The binder covers a largely hydrophobic surface made of a helix, the loop that follows it and neighboring strands. The target is a bacterial pyridoxamine 5'-phosphate oxidase family protein, possibly a single domain of it.

Target sequence: MQQKILSFLQSQHFMAIATVSPENKPQVATMLYVIDQDFNIYFATHSSARKATNIAQNNAVALVIWEHNNLSIQIEGVADAVTNPQELQTTLQKLADAASGVPNFYPPVLRMPGQDYALFKVATQTCRYIDLKDENMKGYSAVVNEIKF

Starting design, a helical minibinder of 93 residues: MSAKEKLEKLYKEEVELFKKDLKENGFTVKEAKKIYKKYKKRGKKALQKISEKSDNPIKGAKLFFHIAVKLFAKFRLIVDSKMTEEERKEFDQ

All structures and binding effects here are inferred by computation, not observed. The binder's third helix lies across the site, with further contacts from its second and fourth. Each trial mutates the working design, meaning the best binder so far.

Trial 1 makes K40Q/E52G/A61L/R76M. K40 hydrogen-bonds to the backbone of target S100, E52 grazes target Q89 and Q93, A61 rests on target Q89, and R76 lies against target P103 and N104. Computed binding goes down sharply, and the starting design stays. No reliable binding arrangement emerges, so the contacts cannot show which mutation is responsible.

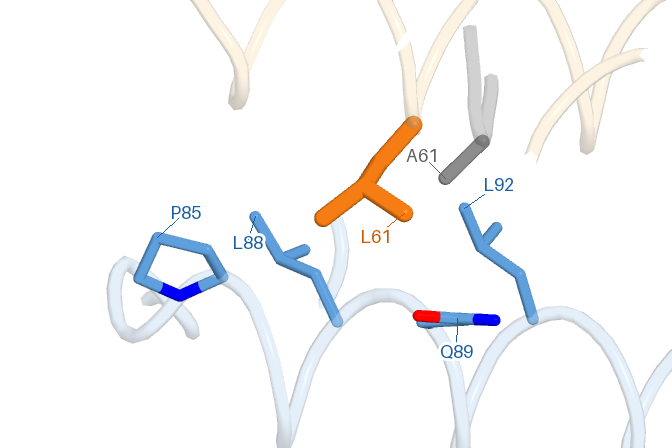
A61L near target L88 and Q89, with the old side chain gray, the new one orange and target residues blue. Only one of the repeated predictions is pictured each time, with dashes for its possible hydrogen bonds; the discussion ignores those that don't recur across predictions.

Trial 2 pairs Q48K/V69I. Q48 brushes target Q93, while V69 sits on F105 and P107 in the target loop. The variant is about level by the score and is not kept. K48 settles against target Q93 and I69 additionally reaches target V109, so extra contact need not bring a predicted gain.

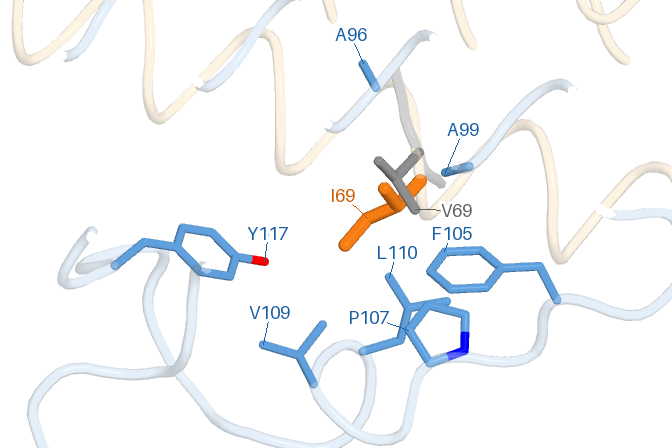
V69I beside target F105, P107 and V109.

Trial 3 is F65I. This third-helix phenylalanine nestles among target A44, L92, L95, A96 and Y117. The calculation strongly disfavors the mutation and cannot place the binder with confidence. A shorter, branched isoleucine probably cannot fill the space between the target's helix and strands as the ring does.

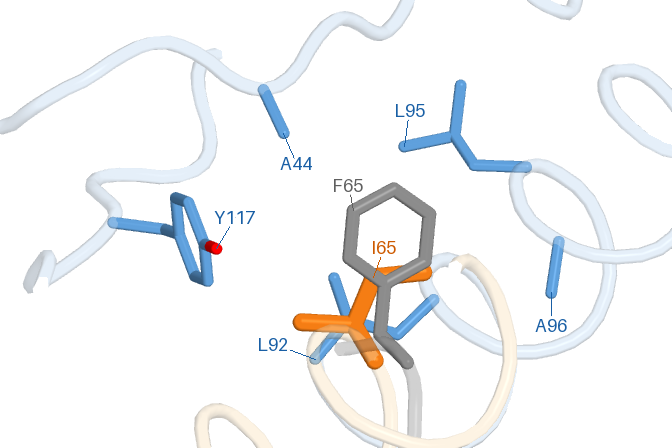
F65I among target A44, L92, L95, A96 and Y117.

Trial 4 changes the third helix with F64Y/F72P/A73T/L77I. F64 covers target Q93 and A96, F72 covers target A96 and S100, and A73 and L77 both meet target Y106. The modelled interface deteriorates greatly, leaving the binder's position uncertain. Proline, which disrupts helices, is a plausible culprit, but it is not tested alone.

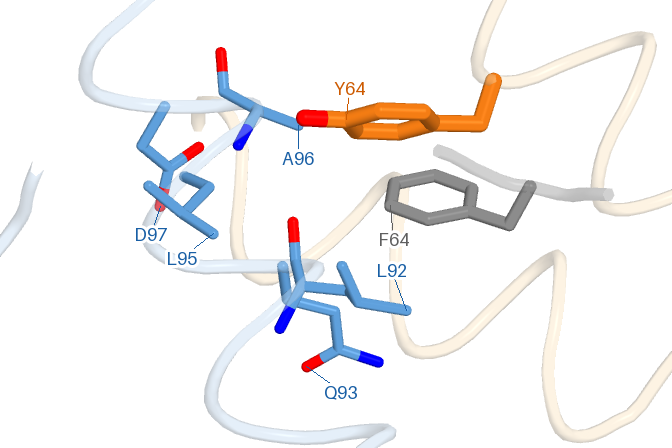
F64Y near target Q93 and A96, with the variant laid onto the earlier design's pose.

Trial 5 introduces I58L/A61F where the third helix touches target P85 and Q89, respectively. The result is far inferior by the score, with no dependable model of the complex. As in trial 1, a large side chain replaces A61, hinting at limited room there, although other mutations accompany it both times.

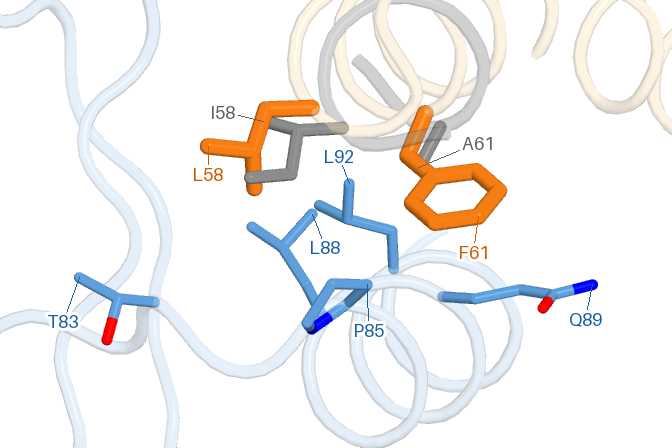
I58L/A61F beside target P85, L88 and Q89.

Trial 6 makes L7M/S51M, in the first and second helices; neither original residue has a steady target contact. Computed binding goes up, and this becomes the working design. M51 now lies along target Q89 and Q93, and binder Q48 gains a hydrogen bond to that same Q93. Since M7 remains out of contact, the longer reach at position 51 is the likelier explanation, though it is not isolated.

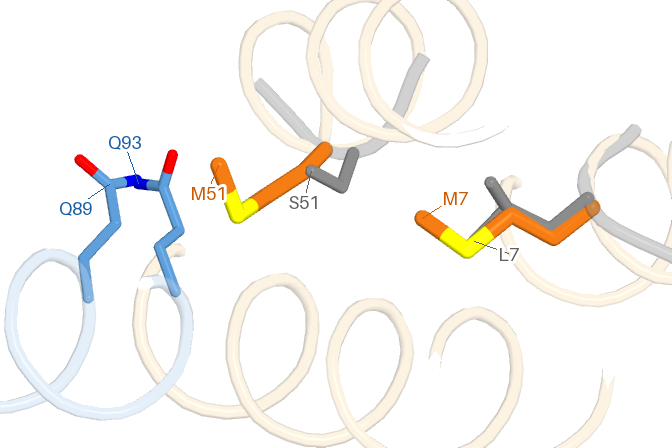
L7M/S51M, shown with target Q89 and Q93.

Trial 7 tests D92M in the fourth helix, where the aspartate skims target P103 and N104. The mutation is disfavored by the calculation. M92 rests on target P103, and binder K70 and A73 pick up target L110, gains that do not explain the decline.

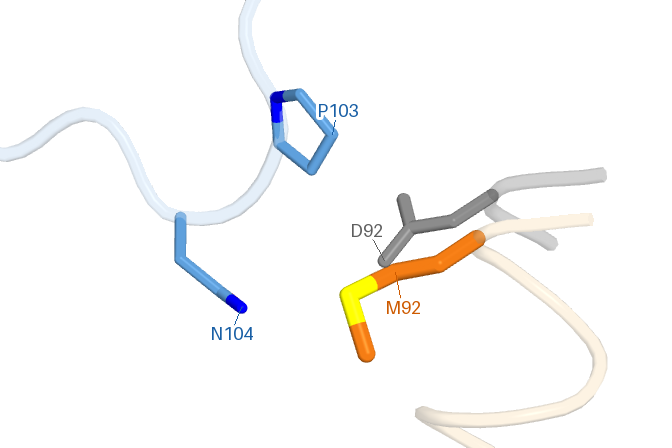
D92M near target P103 and N104.

Trial 8 combines K62S/V69T/F72M/D92E. K62 lies against target L88 and Y117, hydrogen-bonds to the latter's backbone and forms a salt bridge with target D116. V69 touches target F105, P107 and L110, F72 meets target S100, and D92 skims the loop. Computed binding goes down steeply, and no convincing placement remains. Shortening residue 62 and putting a hydroxyl against the hydrophobic loop may both contribute.

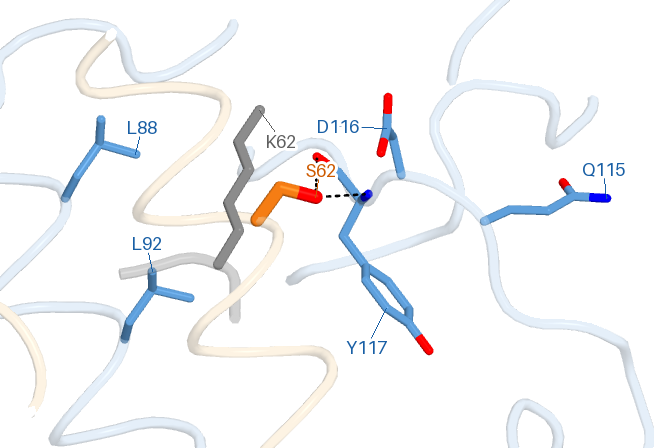
K62S beside target L88, D116 and Y117.

Trial 9 makes K40L/P57E/K70L/A73V. K40 bonds to the backbone of target S100, P57 and K70 graze target P85 and L110, respectively, and A73 meets target Y106. The variant is inferior by the score. Each new side chain touches the same partner, but leucine cannot supply the lysine's hydrogen bond. That loss or the added bulk at position 73 could matter, though the cause is unresolved.

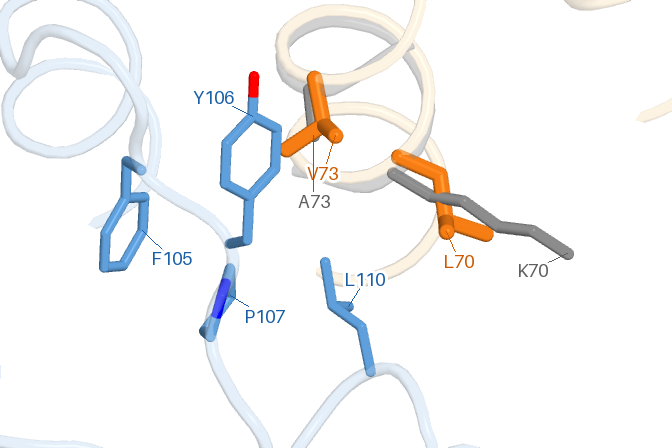
K70L/A73V near target Y106 and L110.

Trial 10 is K62Y alone, replacing the lysine that engages target L88, D116 and Y117. The modelled interface improves, and the mutation joins the working design. Y62 gives up the salt bridge but fits among target L88, L92, Y117, A118 and L119, hydrogen-bonding to the L119 backbone. Binder I58 and A61 also gain contact with target L88. Tyrosine seems to suit this spot by burying a ring while still offering the strand a polar partner.

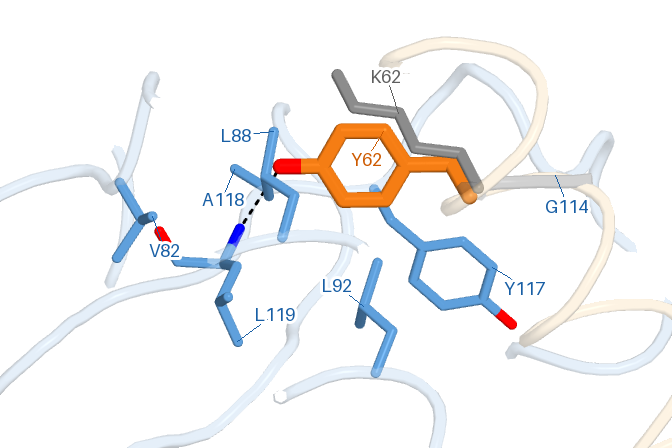
K62Y among target L88, L92, Y117, A118 and L119.

Trial 11 applies K12D/E14I/M51Q/Y62K. K12 and E14, in the first helix, have no steady target contact; M51 covers target Q89 and Q93, and Y62 sits between the target's helix and strand. The calculation heavily disfavors this set. Q51 retains only target Q89, while K62 recovers its salt bridge but loses target L92, A118 and L119. Reduced hydrophobic burial at both positions is a likely cause.

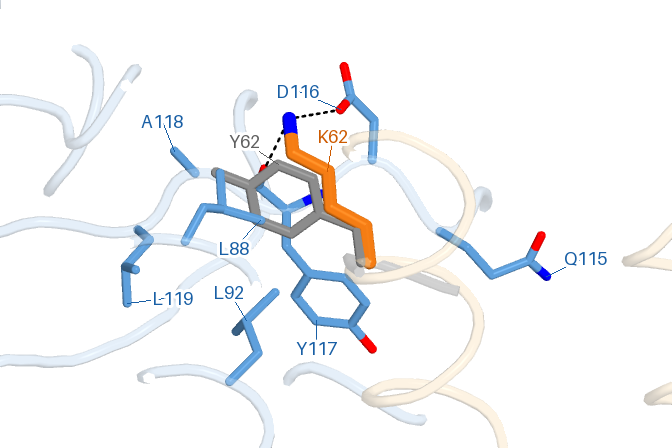
Y62K beside target L88, D116, Y117 and L119.

Trial 12 tests A73I, at the alanine facing target Y106. Computed binding goes down. I73 touches target P107 instead, and binder V69 loses target F105. The bulkier side chain apparently disturbs the fit against the loop, consistent with the earlier variants carrying threonine or valine here.

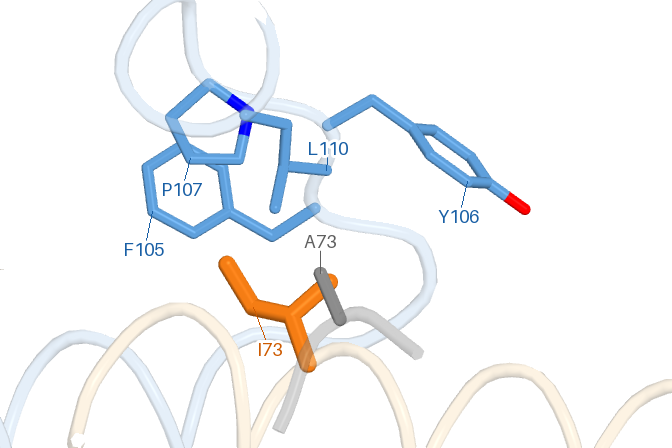
A73I near target F105, Y106 and P107.

Trial 13 makes Q48K/Y62K, replacing residues that hydrogen-bond to target Q93 and the backbone of target L119. The modelled interface deteriorates. Both bonds disappear, although K48 still touches target Q93 and K62 pairs with target D116. Because Q48K was part of a neutral variant in trial 2, losing the tyrosine probably matters more.

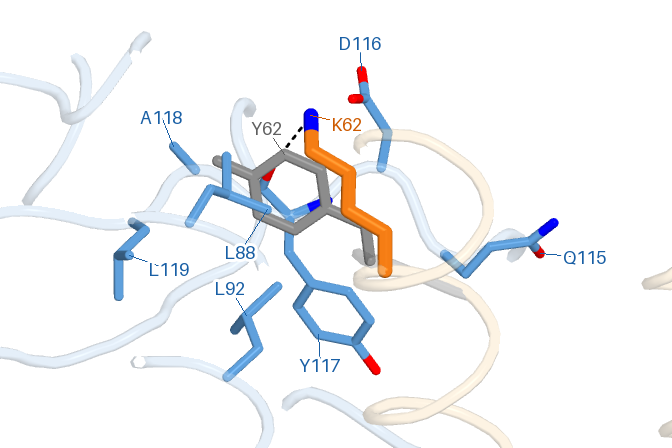
Y62K with target L88, L92, D116 and L119.

Trial 14 brings A3V/K40V/Q48I/D92N. A3 has no steady target contact, K40 and Q48 hydrogen-bond to target S100 and Q93, respectively, and D92 grazes target P103. This variant is superior by the score and becomes the working design. V40, I48 and N92 pack against those same partners, while V3 stays out of contact. Binder Y36 now bonds to the backbone of target S100, and binder K44 gains target Q93 as M51 loses it. The new packing and Y36's bond may outweigh the lost hydrogen bonds, but no single mutation can take the credit.

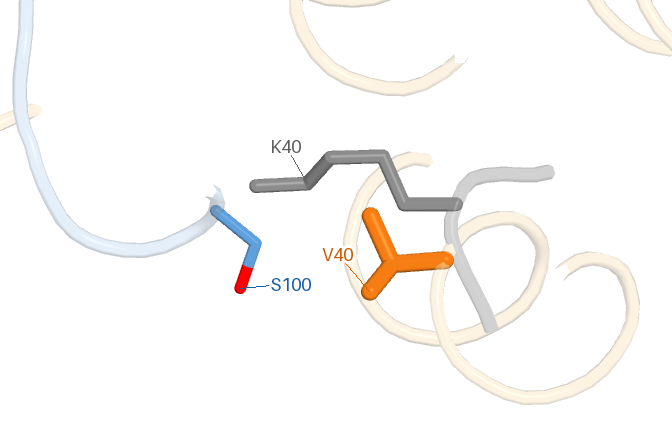
K40V beside target S100.

Trial 15 pairs E8D/F72M. E8 lies outside the interface, whereas F72 covers target A96 and S100. The pair is disfavored by the calculation. M72 keeps those partners and adds target Y106, but binder V40 and K44 lose their packing against target S100 and Q93. The rigid ring may help seat the neighboring second helix.

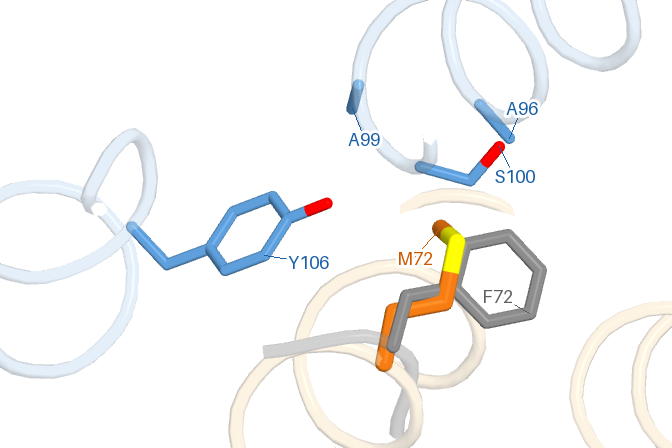
F72M near target A96, S100 and Y106.

Trial 16 is V69F, at the valine resting on target F105 and P107. The modelled interface deteriorates markedly. F69 additionally reaches target A99 and L110, and hydrogen bonds appear elsewhere, yet binder Y36 and V40 lose target S100, and K44 loses target Q93. The large ring plausibly levers the second helix away.

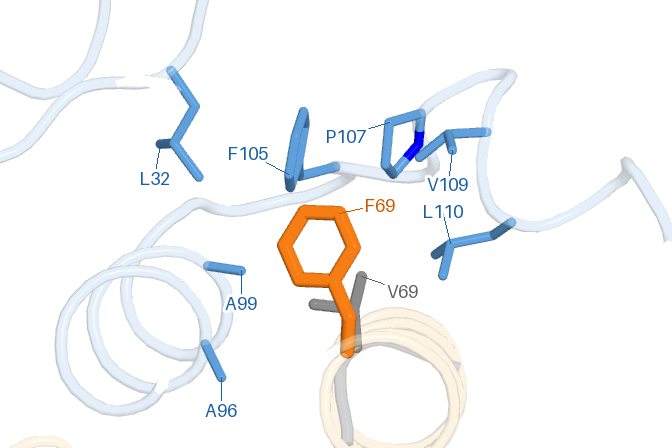
V69F among target A99, F105, P107 and L110.

The best design overall comes from trial 14 and is far superior to the start by the score. It carries A3V/L7M/K40V/Q48I/S51M/K62Y/D92N, and its interface is predicted with confidence.

Final sequence: MSVKEKMEKLYKEEVELFKKDLKENGFTVKEAKKIYKKYVKRGKKALIKIMEKSDNPIKGAYLFFHIAVKLFAKFRLIVDSKMTEEERKEFNQ

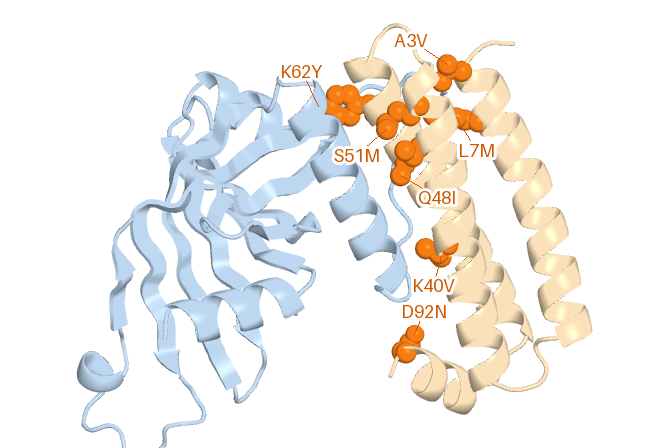
The whole final complex, with the target pale blue, the binder pale orange and side chains that differ from the start as orange spheres.

The predictions favor a binder whose third helix sets aromatic rings between the target's helix and strands: phenylalanine at 65, and tyrosine at 62, which also bonds to the backbone of target L119. Binder F64 and F72 cover the target helix around A96. Beside these rings, compact side chains are preferred: alanine at 73 and probably 61, and valine or isoleucine at 69.

Along the binder's second helix, the favored combination is V40, I48 and M51 against target S100, Q93 and Q89, with binder Y36 supplying a hydrogen bond and K44 a salt bridge to target D97. The evidence for these mutations comes only from grouped changes. The calculations argue against removing the rings at binder positions 62, 65 and probably 72, placing phenylalanine at 69, enlarging 73 or putting methionine at 92, even where a mutation adds contacts of its own.